Q: What is the target, and where does the binder sit?

A: It is the oxalurate catabolism protein HpxZ. An antibody Fv is modelled against an exposed helix and the neighbouring loops and strands. All structures and binding effects here are computed, with no experimental measurements behind them.

Q: Here is the target sequence: MLPDDVNQADVLADVTAAFYRYEKALTGNDVAVLDELFWHDEKTVRYGAGENLYGIEEIRAFRLARPSAGLDRALRNTVITTYGHDMAVASTEFTRTGSTKIGRQMQTWVKMPEGWRIVAAHVSLMSE

And here is the starting Fv: VH: QVQLQQSGPRLVRPSQTLSLTCAISGDSASGAVLAYSWIRQSPSRGLEWLGRTIPLKRPLNDYAVSVKSRITVNPDTSRNQFTLQLNSVTPEDTALYYCARDDFVLIGNIRVEFAYWGQGTLVTVSS VL: QSALTQPASVSGSPGQSITISCTGTSSDVDILLAVNWYQQHPDKAPKVLLYENSKRPSGVSSRFSGSKSGNTASLTISGLQAEDQADYHCSSLTDSEEYVFGGGTKLTVL

The two are predicted to dock like this:
């Protein structure tokens, strides 16, 4: 991979669209789109603020078990970087109304035959 | 129709382990994700959620902070049941213990927490 | 003290409507998430009435309705009947991903 392959405009636009499609689904509690955008494989990993999830089956079960309330959030300091045509990292901070904690989210995206998919995700909370 | 039947001892001595079993019978919806919880009730604290298991191949377990160091919830899918173990009990653990089942169904986006409850087991912790 | 505050008791006459409130009382529940409601008759296990603030499971009468505004959820029982005399509990998920219950409300039908 050469340095000129970082953040090619069309690749960056595609991942940015996928990232915000995920954000819209999260804040709207669209579980079907959330499930679609995670890679359907046993190798997919999500570390949440309170749980560790290995494989799509655990991730799906966790999504279904969460209530739909309290999903509004504001993003800030979003950084999306693409590497070649088929890999990206999307990072963001987020806050929720009434919370003093700052959330941090990192996602690794890979272009699969079915489209861009999250293959690894991490969410943590910190105090201001 | 879904039924949750509880069993276990009603008297436990301080410092011992409280063990309860919940046996499940009846139909589950196809494609449902099922979660099982233990909840207790006392006059001083009311209803108190203790923990939950989602019995996947590797169970996903969550426990209340107040009991996290002492609690284990174990599914036994071969017997269609799950258990509570609460270690190092004190008289403050005296309560009516319930098991409960959540029904989560992707089709229709249905999420009914504690949809079915067991009959309750009054457990007294005393010498 | 419960993280969710309910009135200890409410009363009403047959045919009237009553409302039971459920309010977050700590920093961990300052933002009230999806609220569930349970009915519990004496010596019986709780039974789910409402989930996700206002949704009714199959078999629950439309006389039971729910709402949420800010950090307060409400259960309303219309057309009050003698068999509605019971304890009512709310629950929610906290920011720390624990389920919490309100202290319960005893409804007396006069």
């Amino acid at each position: 991979m050469l340095p000129d392959d970082v953040n090619q405009a069309d690749v960056l636009a595609d991942v940015t669209a996928a990232f915000y499609r995920y954000e819209k689904a999260l804040t709207g509690n669209d579980v079907a789109v959330l499930d679609e955008l995670f890679w359907h494989d046993e190798k997919t990993v999500r570390y949440g603020a309170g749980e560790n999830l290995y494989g799509i089956e655990e991730i799906r079960a966790f999504r279904l078990a969460r209530p739909s309330a309290g999903l509004d959030r504001a993003l800030r300091n979003t950084v999306i970087t693409t590497y070649g045509h088929d890999m990206a990292v999307a990072s963001t901070e987020f806050t929720r109304t009434g919370s003093t904690k700052i959330g941090r989210q990192m996602q690794t995206w890979v272009k699969m035959p079915e489209g861009w998919r999250i293959v690894a995700a991490h969410v943590s909370l910190m105090s201001e | 129709q879904v039924q949750l039947q509880q069993s276990g001892p009603r008297l436990v001595r301080p410092s011992q382990t409280l063990s309860l079993t919940c046996a499940i019978s009846g139909d589950s919806a196809s494609g449902a994700v099922l979660a099982y919880s233990w909840i207790r009730q006392s006059p001083s604290r009311g209803l108190e959620w203790l923990g939950r298991t989602i019995p996947l191949k590797r169970p996903l377990n969550d426990y209340a902070v107040s009991v996290k160091s002492r609690i284990t919830v174990n599914p036994d899918t071969s017997r269609n049941q799950f258990t509570l173990q609460l270690n190092s009990v004190t008289p403050e653990d005296t309560a009516l213990y319930y098991c409960a089942r959540d029904d989560f169904v992707l089709i229709g986006n249905i999420r009914v927490e504690f949809a079915y409850w067991g009959q309750g087991t009054l457990v007294t912790v005393s010498s | 003290q419960s993280a969710l505050t309910q009135p200890a008791s409410v009363s009403g006459s047959p045919g009237q409507s009553i409302t039971i409130s459920c309010t977050g009382t700590s920093s961990d529940v300052d933002i009230l998430l999806a609220v569930n409601w349970y009915q519990q008759h004496p010596d019986k296990a709780p039974k789910v009435l409402l989930y996700e603030n206002s949704k009714r499971p199959s078999g629950v009468s439309s006389r039971f309705s729910g709402s949420k505004s800010g950090n307060t959820a409400s259960l309303t029982i219309s057309g009050l009947q003698a068999e509605d005399q019971a304890d009512y509990h709310c629950s929610s998920l906290t920011d720390s991903e624990e389920y919490v219950f309100g202290g319960g409300t005893k409804l007396t039908v006069l």

How do we name the residues?

A: Binder residues carry HC or LC, for heavy or light chain, and unlabelled residues are the target's. Numbering is sequential along each chain, not by an antibody scheme. Each mutant is made from, and compared with, the best design so far, called the template.

Q: What do HC R58V and LC L93D do?

A: HC Arg58 forms a salt bridge with Glu58, lies against Tyr54 and hydrogen-bonds to the Asn52 backbone. LC Leu93 touches Arg66 and Pro67. The pair is predicted to be severely damaging. The mutant cannot be placed reliably, but valine cannot supply arginine's polar bonds, which may contribute.

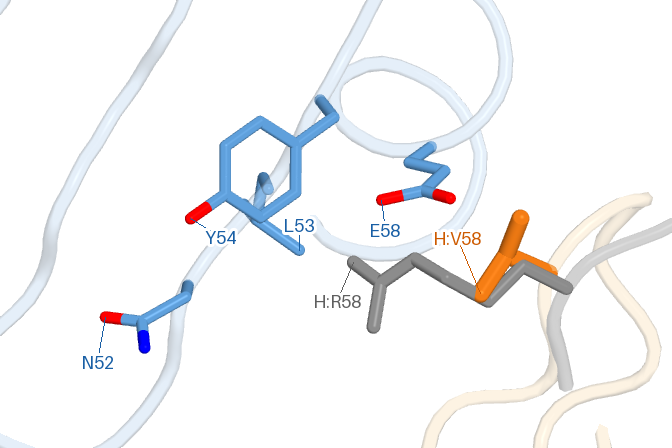
HC R58V, overlaid on the template's pose near Asn52, Tyr54 and Glu58, with the old side chain gray, the new orange and target residues blue. Here and below, any dashes link polar atoms that lie close in one sampled model; a bond that most other predictions lack is treated as absent in the text.

Q: What about LC L33N and LC E97N?

A: LC Leu33 grazes Ala69 and Gly70, while LC Glu97 pairs with Arg66 but sits near the negative Glu51. This mutant is more likely to bind, by the model, and becomes the template. LC Asn33 rests against Pro67 and Ala69 and hydrogen-bonds to the latter's backbone; LC Asn97 has no stable contact. The new bond, relief of repulsion, or both may help.

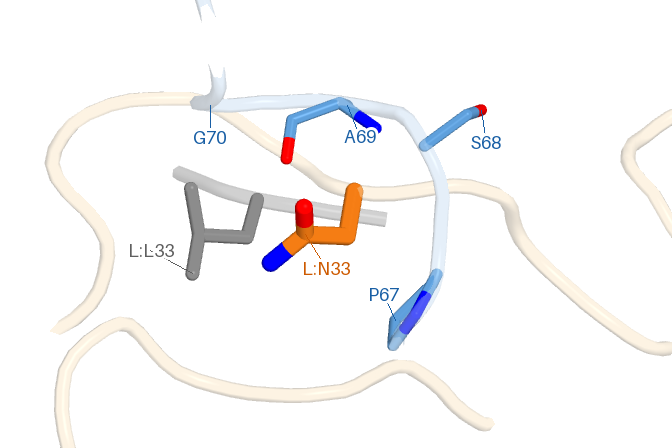
LC L33N beside Pro67, Ala69 and Gly70.

Q: And HC D102I with HC I107V?

A: Neither CDR-H3 residue consistently touches the target. The mutations are predicted to be advantageous, and both carry forward. The replacements make no lasting contact either. HC Leu106 gains Ala32 and HC Leu60 loses Leu53, which hardly explains the gain.

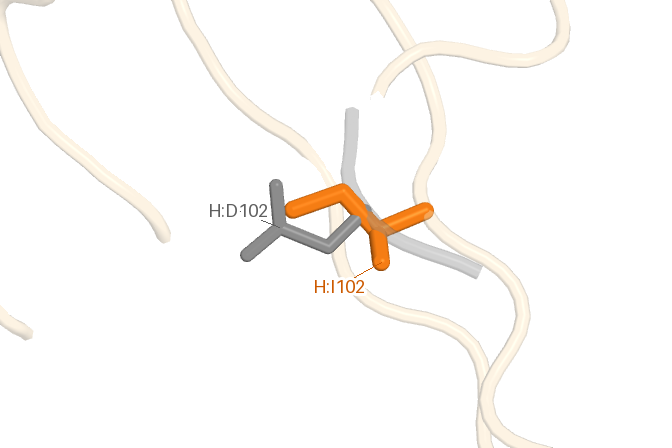
HC D102I, with no target residue close enough to draw.

Q: How do HC V33I, HC V105L and HC F114R fare?

A: HC Val33 touches Ala61 and Leu64, HC Val105 skims Leu64, and HC Phe114 has no regular partner. By the model, binding is more likely, so this becomes the template. The pose shifts: HC Ile33 keeps only Ala61, while HC Leu56 meets Ala61, HC Leu60 regains Leu53 and HC Arg111 leans on Leu64. Better seating on the helix may be responsible, but no single mutation can be credited.

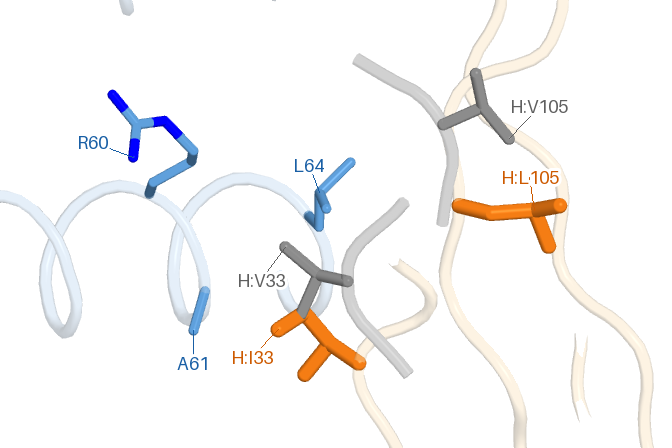
HC V33I and HC V105L near Arg60, Ala61 and Leu64.

Q: What happens with HC R58N, LC E52F and LC T94S?

A: HC Arg58 holds Asn52, Tyr54 and Glu58; LC Glu52 touches Pro67 and Ala69; the LC Thr94 backbone bonds to Arg66. The set is predicted to be damaging. HC Asn58 manages only a hydrogen bond to Glu58, LC Phe52 trades Ala69 for Asn29, and LC Ser94 disengages. Lost polar bonds probably outweigh the new packing.

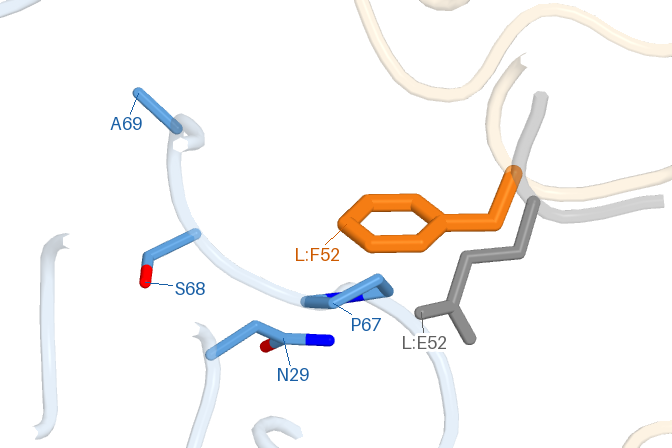
LC E52F near Asn29, Pro67 and Ala69.

Q: And HC L60Y plus LC I31T?

A: HC Leu60 lies against Leu53 and Glu58, and LC Ile31 against Arg96 and Ser99. The model makes this mutant less likely to bind. HC Tyr60 moves to Phe62, and LC Thr31 only brushes its neighbours. Tyrosine may be too bulky for leucine's place, though the effects are not separated.

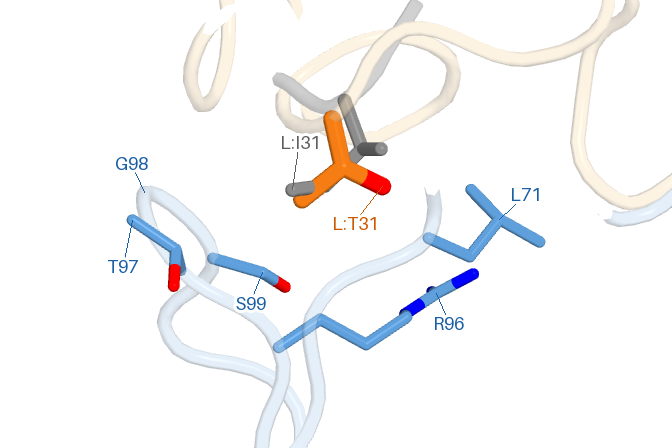
LC I31T beside Arg96, Thr97 and Ser99.

Q: What of HC L60N, LC I31L and LC N33D?

A: These replace the same two packing residues, plus LC Asn33, now only lightly touching Arg66, Pro67 and Ala69. They are predicted to be damaging. LC Asp33 meets Ala69, but HC Asn60 and LC Leu31 lose contact, and CDR-L1 loses its bonds to Ser99 and Lys101. Side-chain shape may matter alongside hydrophobicity.

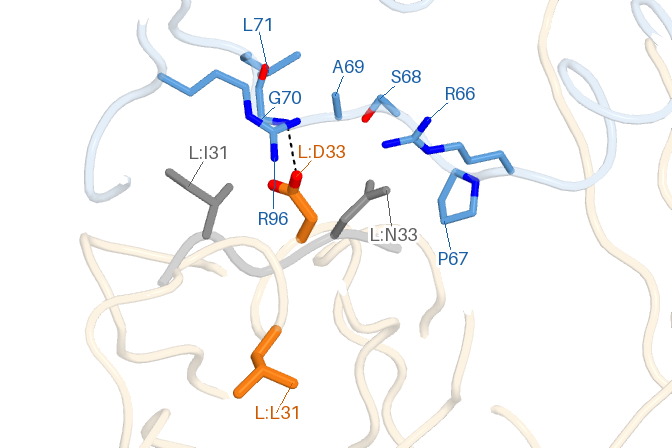
LC N33D and LC I31L near Arg66, Ala69 and Arg96.

Q: Suppose we take HC L105M, LC A34K and LC N97Q?

A: HC Leu105 grazes Leu64, and LC Ala34 touches Pro67. In this template, LC Asn97 contacts Phe62 and hydrogen-bonds to Glu51, Arg66 and the Gly50 backbone. Binding is less likely, by the model. The pose moves, LC Lys34 scarcely meets Pro67, and LC Gln97 loses Gly50 and Glu51. The longer side chains may fit poorly.

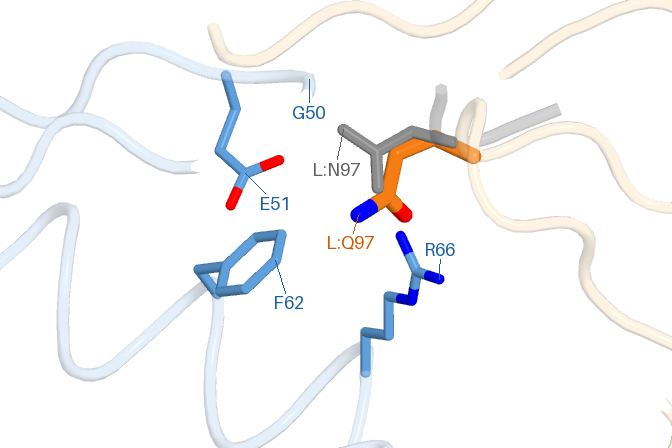
LC N97Q among Gly50, Glu51, Phe62 and Arg66.

Q: How about LC D95E and LC N97E?

A: LC Asp95 forms salt bridges with Arg66, Arg96 and Lys101 and touches Leu125; LC Asn97 has the bonds just described. The pair is predicted to be damaging. LC Glu95 bonds to Ser99 but keeps only the Lys101 bridge, and LC Glu97 sits near the like-charged Glu51. Disruption of this polar network is a plausible cause.

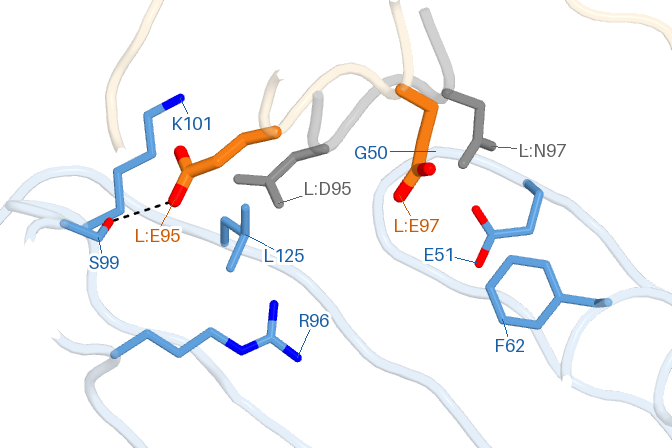
LC D95E and LC N97E near Glu51, Arg96, Ser99 and Lys101.

Q: What do HC R111K and LC S96N change?

A: HC Arg111 bonds to the Leu64 backbone and lies along Leu64 and Pro67; LC Ser96 skims Gly50. The mutations are predicted to be tolerated, leaving the template unchanged. HC Lys111 touches Val31 and Leu64 and bonds to the Arg63 and Arg66 backbones, apparently filling arginine's role. LC Asn96 stays peripheral.

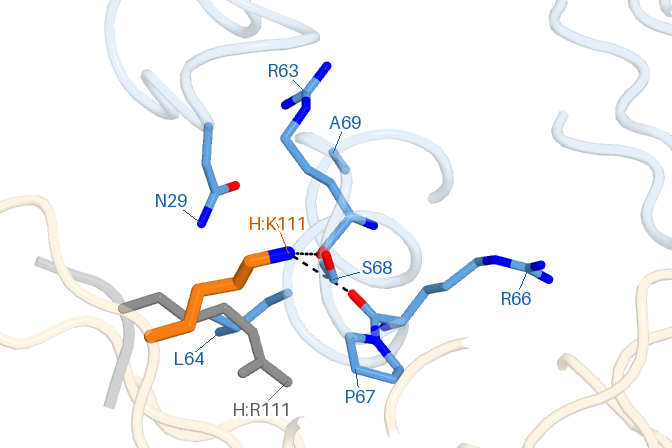
HC R111K beside Arg63, Leu64, Arg66 and Pro67.

Q: And HC I33Y, HC R58Q and LC N97W?

A: HC Ile33 touches Ala61, HC Arg58 bridges to Glu58, and LC Asn97 bonds to Gly50, Glu51 and Arg66. This mutant is far less likely to bind, by the model. HC Tyr33 adds Leu64, but HC Gln58 hardly reaches Glu58, and LC Trp97 covers Phe62 and Arg66 without hydrogen bonds. Aromatic bulk seems a poor substitute for the lost polar contacts.

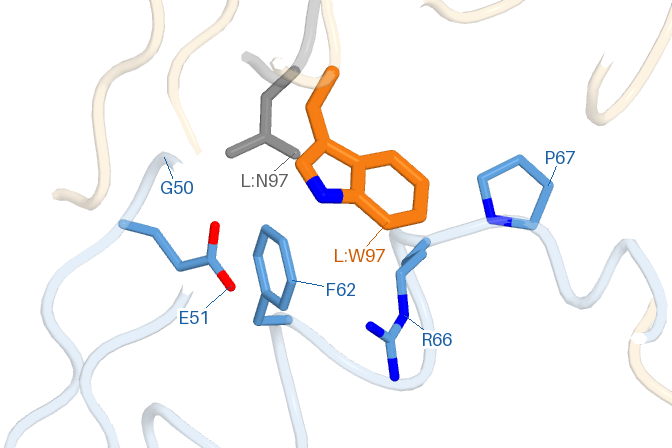
LC N97W near Gly50, Glu51, Phe62 and Arg66.

Q: What follows from LC D30E, LC N97E and LC E98P?

A: LC Asp30 bonds to Ser99, LC Asn97 holds its network around Glu51, and LC Glu98 has no stable contact. The set is predicted to be tolerated, but is not carried forward. Both new glutamates make only glancing contact, and LC Pro98 has no partner. A new bond from HC Arg52 to the Ala65 backbone may compensate, so the asparagine's network appears dispensable in some settings.

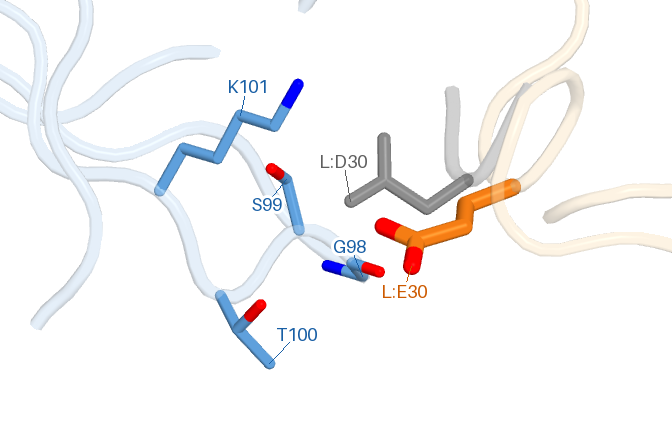
LC D30E beside Gly98, Ser99, Thr100 and Lys101.

Q: What about LC I31G and LC N33G?

A: LC Ile31 rests on Arg96 and Ser99, while LC Asn33 brushes the loop around Pro67. By the model, binding is about equally likely, and the template stays. Both glycines make little contact, but LC Asp30 gains a bond to the Thr100 backbone. Loop flexibility may offset the lost packing.

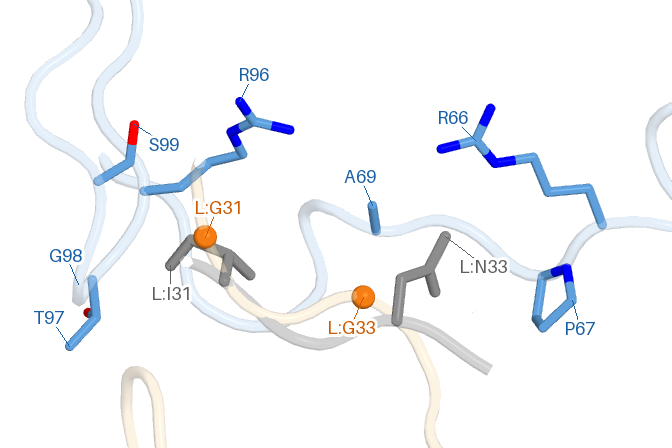
LC I31G and LC N33G near Pro67, Ala69, Arg96 and Ser99.

Q: And HC R58N combined with LC D95E?

A: HC Arg58 pairs with Glu58, and LC Asp95 with Arg66, Arg96 and Lys101. The combination is predicted to be damaging. HC Asn58 only hydrogen-bonds to Glu58, and LC Glu95 loses Lys101. Weaker charge pairing at either position could account for it.

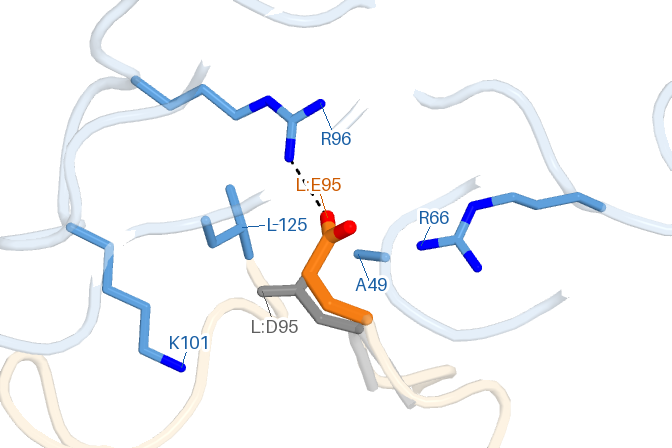
LC D95E among Arg66, Arg96, Lys101 and Leu125.

Q: How do HC L105F, LC I31V and LC L93E compare?

A: HC Leu105 skims Leu64, LC Ile31 touches Arg96 and Ser99, and LC Leu93 touches Arg66. They are predicted to be tolerated, without displacing the template. HC Phe105 remains marginal, LC Val31 keeps Ser99, and LC Glu93 adds a salt bridge to Arg66. The cost of stripping water from the charges may cancel that gain.

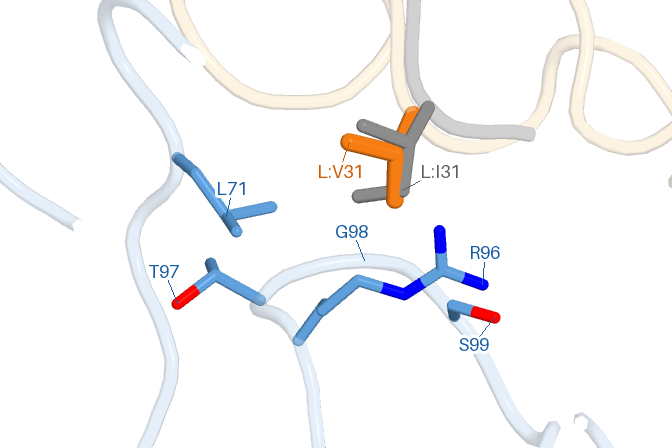
LC I31V near Leu71, Arg96 and Ser99.

Q: What of HC I33T, HC R58W and HC R111K?

A: HC Ile33 touches Ala61; HC Arg58 holds Asn52, Tyr54 and Glu58; HC Arg111 meets Leu64 and Pro67. The model finds binding far less likely. HC Thr33 keeps Ala61 and HC Lys111 again finds backbone partners, but HC Trp58 merely grazes Tyr54 and Glu58. Since the lysine appears in a tolerated mutant, losing HC Arg58 is the likeliest cause.

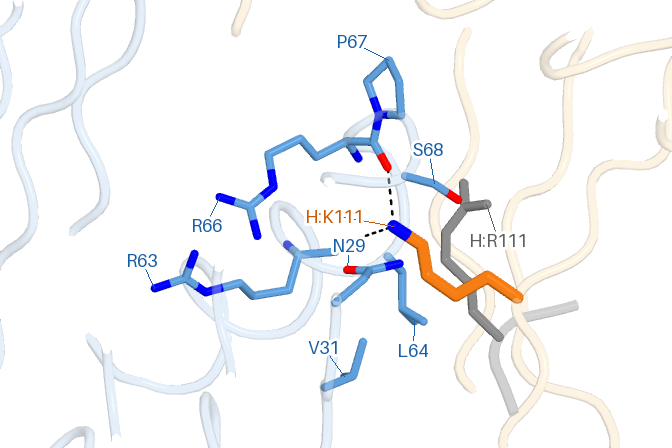
HC R111K near Val31, Arg63, Leu64 and Arg66.

Q: And HC L56I with LC D30R?

A: HC Leu56 lies on Glu58 and Ala61, and LC Asp30 bonds to Ser99. The pair is predicted to be damaging. HC Ile56 keeps its partners and adds Glu57, whereas LC Arg30 loses Ser99 and approaches Arg66, suggesting repulsion between positive charges.

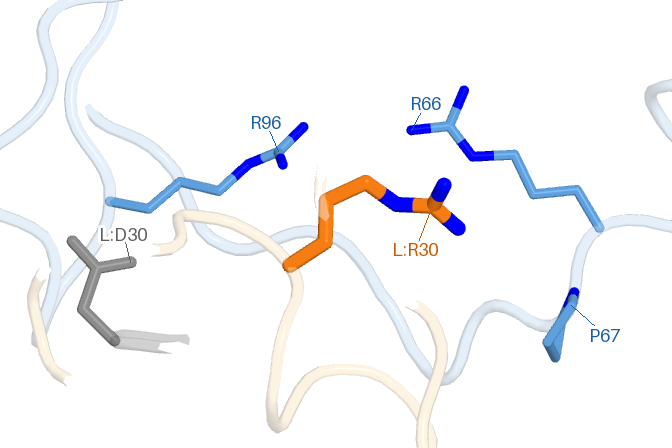
LC D30R near Arg66, Pro67 and Arg96, with the template overlaid on the mutant's pose.

Q: Which design is best overall?

A: The template carrying HC V33I, D102I, V105L, I107V and F114R with LC L33N and E97N. Its interface is confidently modelled, and it is predicted to be far more likely to bind than the starting Fv.

Its sequence is: VH: QVQLQQSGPRLVRPSQTLSLTCAISGDSASGAILAYSWIRQSPSRGLEWLGRTIPLKRPLNDYAVSVKSRITVNPDTSRNQFTLQLNSVTPEDTALYYCARIDFLLVGNIRVERAYWGQGTLVTVSS VL: QSALTQPASVSGSPGQSITISCTGTSSDVDILNAVNWYQQHPDKAPKVLLYENSKRPSGVSSRFSGSKSGNTASLTISGLQAEDQADYHCSSLTDSNEYVFGGGTKLTVL

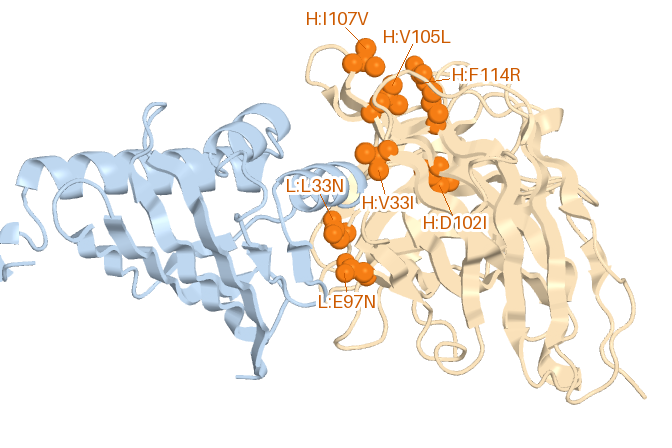
The final complex, with the target pale blue, the binder pale orange and side chains that differ from the start as orange spheres.

Q: What does this target want from a binder?

A: The predictions favor aliphatic side chains at HC 33, 56, 60 and 106, plus HC Phe104, covering Leu53 and the helix from Glu58 to Ala65. They favor arginine at HC 58 facing Glu58, and arginine or lysine at HC 111 to bond with the backbone at the helix end.

On the light chain, they favor aspartate at LC 95 among Arg66, Arg96 and Lys101, a small residue at LC 34 against Pro67, and, less strictly, asparagine at LC 97. They argue against replacing HC Arg58 or HC Leu60, lengthening LC Asp95, or putting positive charge at LC 30. Because every mutant combines mutations, these preferences for individual positions remain inferences.